# Substitutions in a nanobody against GrpE

The target is the nucleotide exchange factor GrpE from a Gammaproteobacteria bacterium.

Target sequence: MSKRTEYEDSVRQKFAELEQEIDKLKEQLKSAEAELLPEHRAKFEGLHQIQMKAKQKLSDLLEASDEAFEGLQEGIEHYYKAVGNEMMSYQVKRDD

Starting nanobody, numbered sequentially along the chain: QVQLVESGGGLVQAGGSLRLSCAASGSDFKINNMGWYRQAPGKQRDFLAVISDDGDTKYADSVKGRFTISRDNAKNTAYLQMNSLKVEDTAVYYCAANLENNVFRPYWGQGTQVTVSS

Backbone model:
Amino acid sequence: MSKRTEYEDSVRQKFAELEQEIDKLKEQLKSAEAELLPEHRAKFEGLHQIQMKAKQKLSDLLEASDEAFEGLQEGIEHYYKAVGNEMMSYQVKRDD
Amino acid sequence: QVQLVESGGGLVQAGGSLRLSCAASGSDFKINNMGWYRQAPGKQRDFLAVISDDGDTKYADSVKGRFTISRDNAKNTAYLQMNSLKVEDTAVYYCAANLENNVFRPYWGQGTQVTVSS
């Protein structure tokens, strides 16, 4: 298994984990009270945009030439960190 | 592997100031982002501020200009300076951090009570 294939598999796994966390946050937003709906709609849309962009970045990585691959790899690592920062603003701690 | 402990909460009069600390401890970890949140009785938990390892910050509109987040990377500690406190700032304040090896799932502290009296 090549180093590129190992990296692609690791990105697939991390984006699957991201999808699971986003789905959890979306579900928490849906269970919120109706009077908070507009604020929760904006957070829901933000999470949806994260999902769409992650899918596009994975597709670009998988289809990239070897020459383009390292540049896309660095972009994905930047994106991964940026999404982590952004998702901190969407967090709702579970009840104790 | 990582525990977050908030401190610095307490009783303060309206208009006053308070500084919260959140210290991360454990083995073999590196923190990416640290954030502050609060939950008042009967309300959902609100995001307040987040700071990256590079020092970039983001604030909720409700606290801009009054609250300042900072961090000391050598101590793995984040701070929340709260000025011009109002009674509506009364809440349990929570710290959260995500790690470099898993930025999607943060660790949470247990919380510290802040009570603002008039």

All structures and outcomes here come from computational predictions, not measurements.

## Mutant 1

Changing the nanobody's Asp54 to Tyr (CDR2) and Phe104 to Val (CDR3) is predicted to improve binding. Position 54 gives up a salt bridge to GrpE Lys81. Phe104 lies against target Lys14, Leu18, Tyr80 and Val83, whereas the smaller Val meets Glu17, Leu18 and Glu21. The pose shifts, and binder Asn32 gains a hydrogen bond to the Lys81 backbone. Either substitution could be responsible, and together they become the template for further changes.

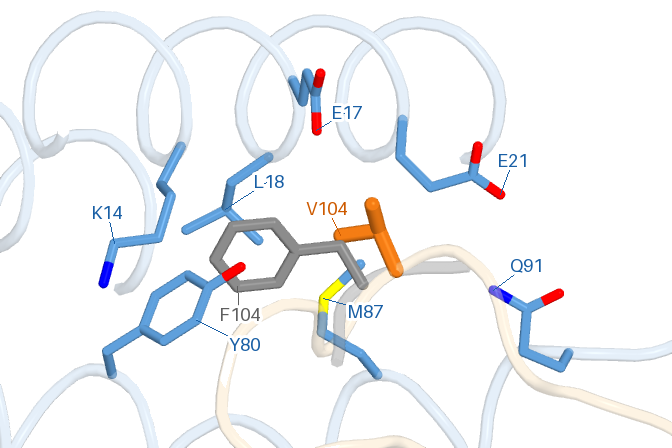
Phe104 to Val near GrpE Glu17, Leu18, Glu21 and Tyr80, with the old side chain gray, the new one orange and target residues blue. Only one of the repeated predictions is pictured each time, with dashes for its possible hydrogen bonds; a bond that most other predictions lack is treated as absent in the text.

## Mutant 2

With Lys30 to Arg (CDR1), Tyr54 to Asp and Val104 to Phe, predicted affinity is lower than the template's. Neither residue at 30 makes steady contact. The reversions restore the salt bridge to GrpE Lys81 and aromatic packing on Tyr80 and Val83, but binder Asn32 loses its hydrogen bond and Asn33 leaves target Gly84 and Met88. The restored contacts apparently do not compensate.

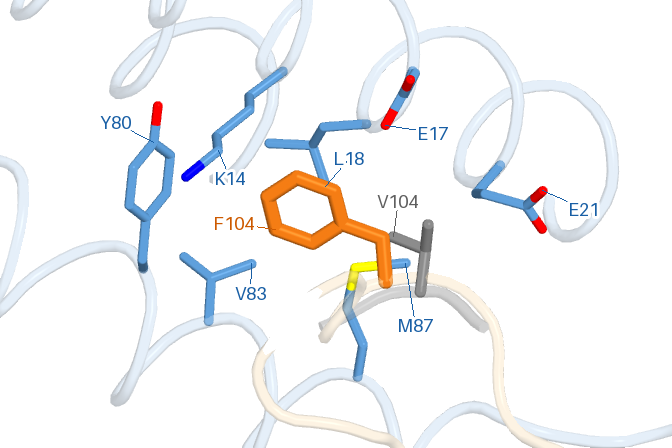
Val104 to Phe beside GrpE Lys14, Leu18, Tyr80 and Val83.

## Mutant 3

Three CDR1 substitutions, Asn32 to Asp, Asn33 to Gly and Met34 to Phe, are predicted to impair binding. Asp32 trades a hydrogen bond to the backbone of GrpE Lys81 for a salt bridge. Lacking a side chain, Gly33 forfeits a hydrogen bond to target Asn85 and packing on Gly84 and Met88, a plausible cause. Position 34 only grazes Met88 either way.

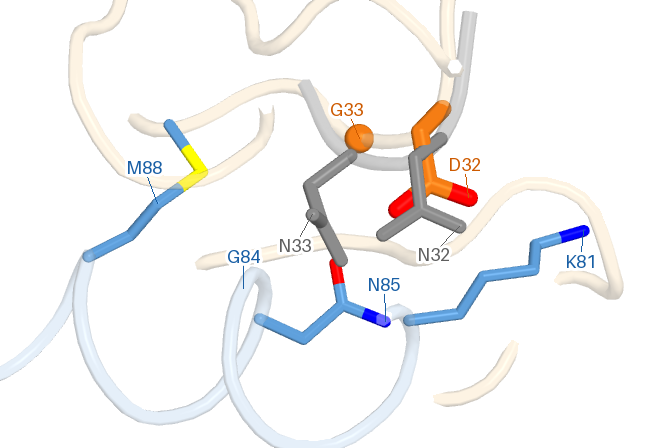
Asn33 to Gly and Asn32 to Asp near GrpE Lys81, Gly84, Asn85 and Met88.

## Mutant 4

Tyr54 to Val with Asn98 to Ser (CDR3) leaves predicted binding about the same, so the template stays. Val54 loses a faint contact with GrpE Lys81, and the shorter Ser98 only brushes Met88, against which Asn98 rests. Neither contact seems essential.

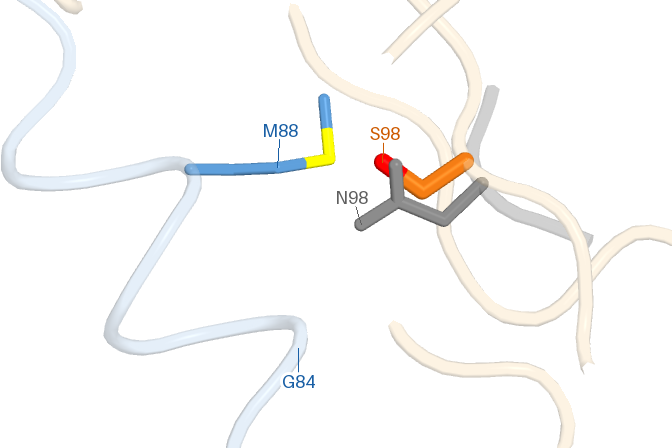
Asn98 to Ser near GrpE Gly84 and Met88.

## Mutant 5

Val104 to Phe with Pro106 to Leu, both in CDR3, comes out behind in the prediction. Phe adds GrpE Tyr80 to its contacts, and Leu settles on Met88 and Gln91, where Pro only skims Gln91. However, binder Asp56 loses its backbone hydrogen bond to target Asn85, and Asn98 leaves Met88. The added bulk may disturb the fit nearby.

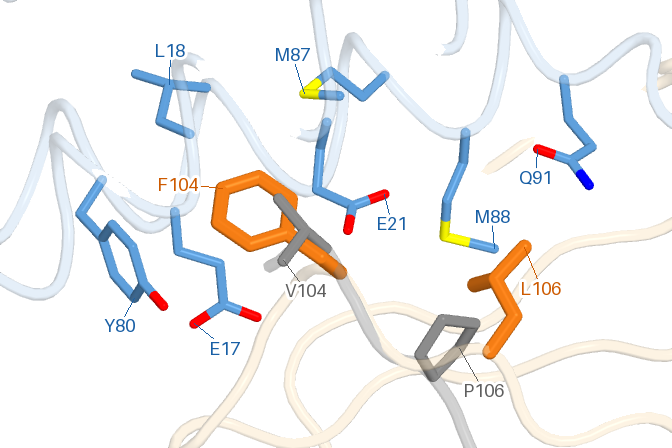
Val104 to Phe and Pro106 to Leu among GrpE Leu18, Tyr80, Met88 and Gln91.

## Mutant 6

Val50 to Ser (CDR2) with Pro106 to Leu is predicted to boost binding, making this the new template. Val50 simply leans on GrpE Asn85 and Met88, while the Ser hydroxyl hydrogen-bonds to Asn85 and the residue still touches Met88. Leu106 again covers Met88 and Gln91, a natural match for a nonpolar side chain. Its presence here suggests that Phe104 is the liability in mutant 5.

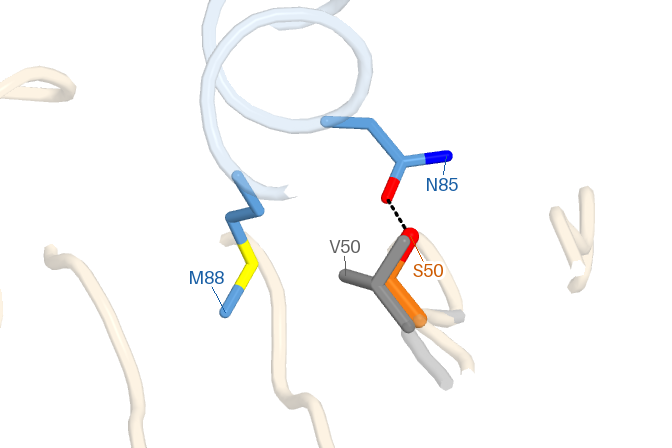
Val50 to Ser beside GrpE Asn85 and Met88.

## Mutant 7

Predicted affinity is far lower with Asn101 to Lys and Val103 to Tyr in CDR3. Val103 nestles against GrpE Tyr80 and Gly84, with a backbone hydrogen bond to Tyr80. Tyr103 keeps only the Tyr80 packing, perhaps because its ring cannot sit so close to the helix. Lys101 loses light contacts with target Lys14 and Tyr80, and binder Asn32 loses its bond to Lys81.

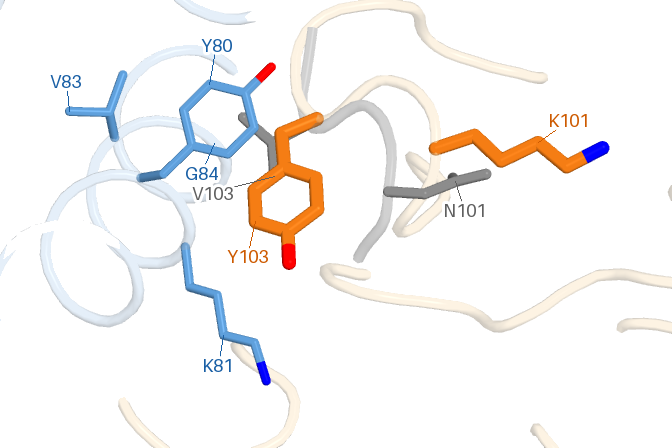
Val103 to Tyr and Asn101 to Lys near GrpE Tyr80, Lys81 and Gly84.

## Mutant 8

Leu99 to Thr, Glu100 to Ile and Arg105 to Lys, all in CDR3, come out ahead in the prediction and enter the template. Glu100 forms a salt bridge with GrpE Lys81, whereas Ile only grazes Lys14, Tyr80 and Lys81. Thr99 and Lys105 make no steady contact. Binder Val104 gains packing on target Met87, but the contacts do not clearly explain the gain.

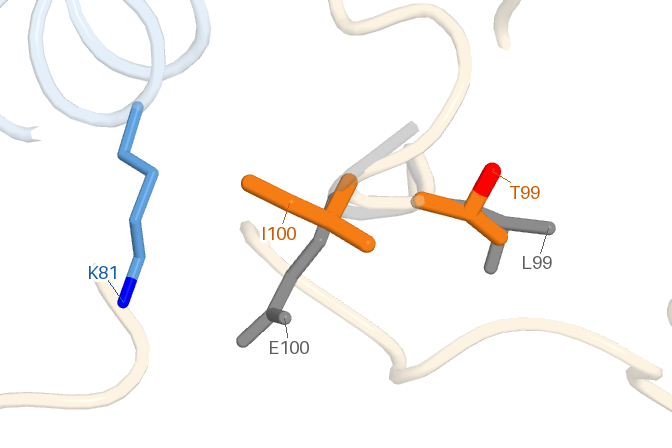
Glu100 to Ile and Leu99 to Thr, shown with GrpE Lys81.

## Mutant 9

Ile51 to Tyr and Ser52 to Asn in CDR2 are predicted to diminish binding sharply. Both original residues lightly touch GrpE Asn85; Asn52 now presses against it, while Tyr51 loses contact. Binder Asn33 loses its hydrogen bond to the Asn85 backbone, and framework Tyr37 leaves target Val92. Larger side chains may distort this stretch.

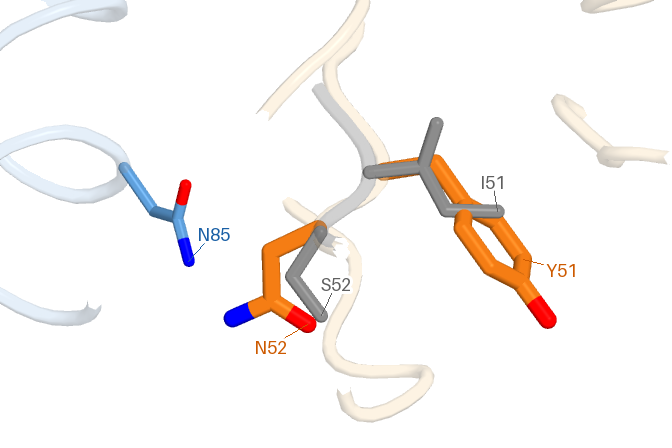
Ser52 to Asn and Ile51 to Tyr near GrpE Asn85.

## Mutant 10

Ser50 to Arg with Ile100 to Val falls far behind in the prediction. Arg reaches GrpE Glu86 for a salt bridge and bonds to the Asn85 backbone, but gives up Ser's packing on Met88. Binder Asp56 also loses its bond to Asn85. Val100, like Ile, makes only light contact, so crowding by the long Arg is the likelier cause.

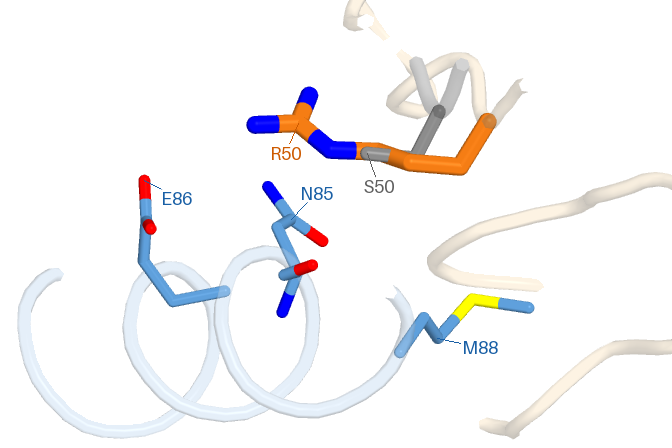
Ser50 to Arg among GrpE Asn85, Glu86 and Met88.

## Mutant 11

Combining Ile51 to Ala, Ser52 to Asn and Ile100 to Met is predicted to impair binding. Met100 makes firmer contact with GrpE Lys81, Ala51 still skims Asn85, and Asn52 has no steady partner. Binder Asn33 and Asp56 both lose hydrogen bonds to target Asn85, and Ser50 leaves Met88. As in mutant 9, altering 51 and 52 may unsettle their neighbors.

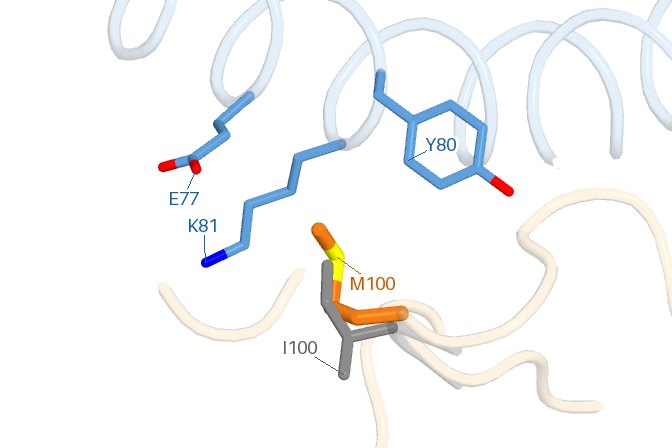
Ile100 to Met near GrpE Glu77, Tyr80 and Lys81.

## Mutant 12

Met34 to Ser with Asn98 to Asp gives lower predicted affinity. Position 34 still just brushes GrpE Met88, while Asp98 loses Asn's light touch on that residue and keeps the one on Gly84. Binder Asn33 loses its bond to the target's Asn85 backbone. A charge beside this uncharged patch could be costly, as could shrinking the normally buried Met34.

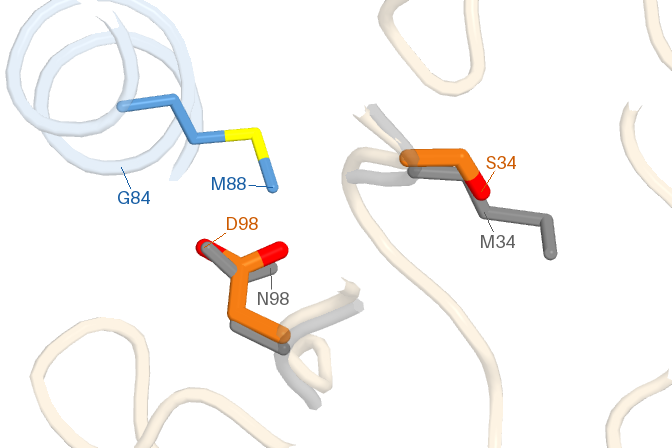
Asn98 to Asp and Met34 to Ser near GrpE Gly84 and Met88.

## Mutant 13

Val103 to Ile and Val104 to Phe are predicted to diminish binding greatly. Ile103 adds packing on GrpE Val83 but loses the backbone hydrogen bond to Tyr80, as Tyr103 does in mutant 7. Phe104 keeps Val's contacts with target Leu18, Glu21, Met87 and Gln91, and adds Glu17. The loop seems to fit better with two compact valines, even though they touch less.

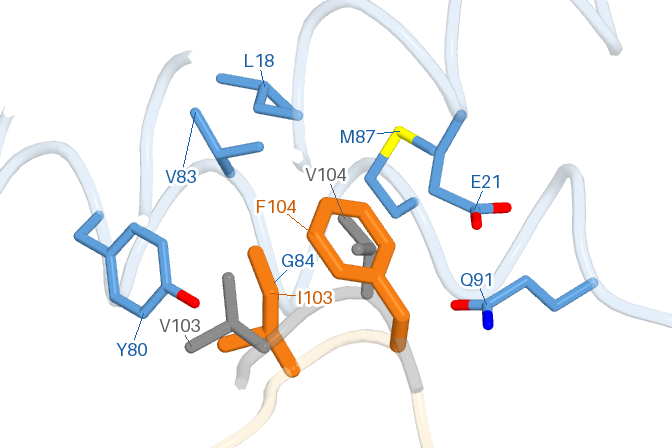
Val104 to Phe and Val103 to Ile among GrpE Leu18, Tyr80, Val83 and Met87.

## Mutant 14

The mutant carrying Asn32 to Asp, Tyr54 to Asn and Asn102 to Asp (CDR3) comes out behind in the prediction. Asp32 again swaps its hydrogen bond to the GrpE Lys81 backbone for a salt bridge, and Asn54 loses Tyr's packing on His78. Asn102 only skims target Glu17 and Tyr80, but Asp puts a negative charge near Glu17, where repulsion is likely.

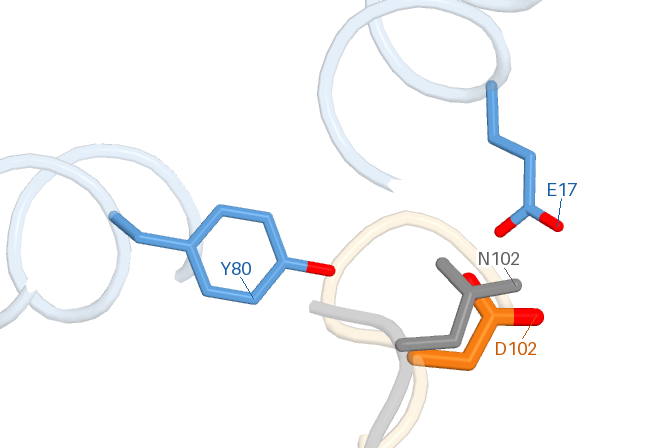
Asn102 to Asp near GrpE Glu17 and Tyr80.

## Mutant 15

Lys58 to Arg (CDR2) with Leu106 to Tyr lowers predicted affinity. Arg58 lies against GrpE Asn85 and Glu86, just as Lys does. Tyr106 keeps the packing on Met88 and Gln91 and adds a hydrogen bond to Gln91. However, binder Val104 loses its backbone bond to Gln91 and Tyr37 leaves target Val92, so the ring may displace existing interactions.

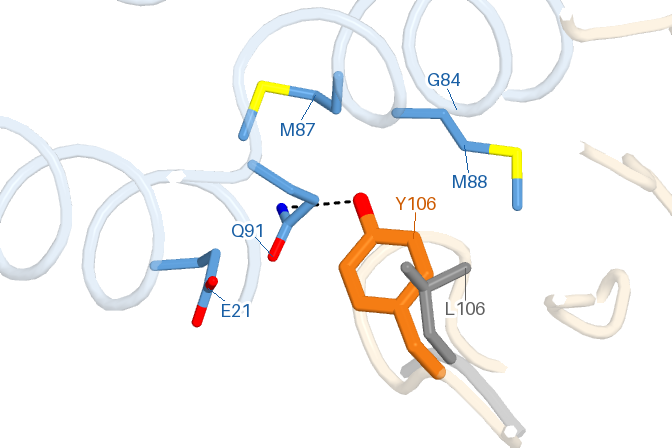
Leu106 to Tyr beside GrpE Met87, Met88 and Gln91.

## Mutant 16

Tyr54 to Leu with Lys58 to Leu makes little difference to predicted binding, and the template is kept. Contact loosens between position 54 and GrpE His78, and between 58 and Asn85 and Glu86. New hydrogen bonds from binder Ser50 and Ile51 to target Asn85 may offset this.

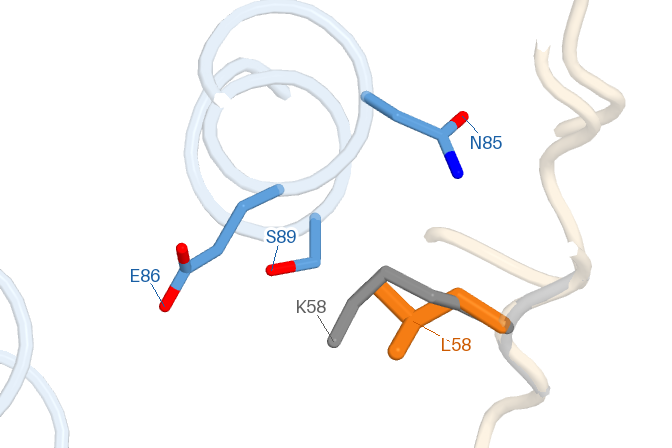
Lys58 to Leu near GrpE Asn85, Glu86 and Ser89.

## What GrpE wants from a binder

The best design is mutant 8, which is predicted to bind far better than the starting nanobody. It carries Ser50, Tyr54, Thr99, Ile100, Val104, Lys105 and Leu106.

Final sequence: QVQLVESGGGLVQAGGSLRLSCAASGSDFKINNMGWYRQAPGKQRDFLASISDYGDTKYADSVKGRFTISRDNAKNTAYLQMNSLKVEDTAVYYCAANTINNVVKLYWGQGTQVTVSS

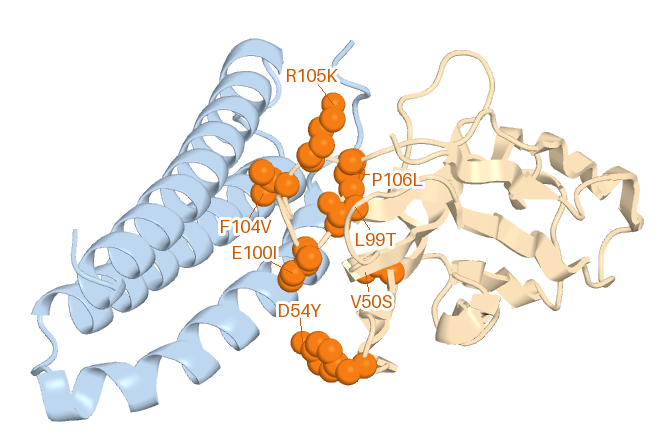
The final complex, with GrpE pale blue, the nanobody pale orange and side chains that differ from the start as orange spheres.

The predictions favor a close fit along GrpE's helix from Tyr80 to Ser89. Small, neutral polar side chains suit binder positions 32, 33 and 50, where Asn, Asn and Ser hydrogen-bond to target Lys81 and Asn85. Compact valines suit 103 and 104, fitting against target Tyr80, Gly84, Leu18 and Met87 while their backbones bond to Tyr80 and Gln91. Binder Leu106, Tyr37 and Phe47 supply nonpolar packing around target Met88. Binder position 54 appears tolerant of Tyr, Val or Leu.

The predictions disfavor designs with bulkier residues at binder positions 50, 103 and 104, Tyr at 106, changes to Ile51 and Ser52, Gly at 33, or Asp at 32, 98 or 102. Binder Asp53 keeps its salt bridge to target Lys81, but no mutant whose substitutions add a salt bridge comes out ahead. Because every mutant combines substitutions, these single-position preferences remain inferences.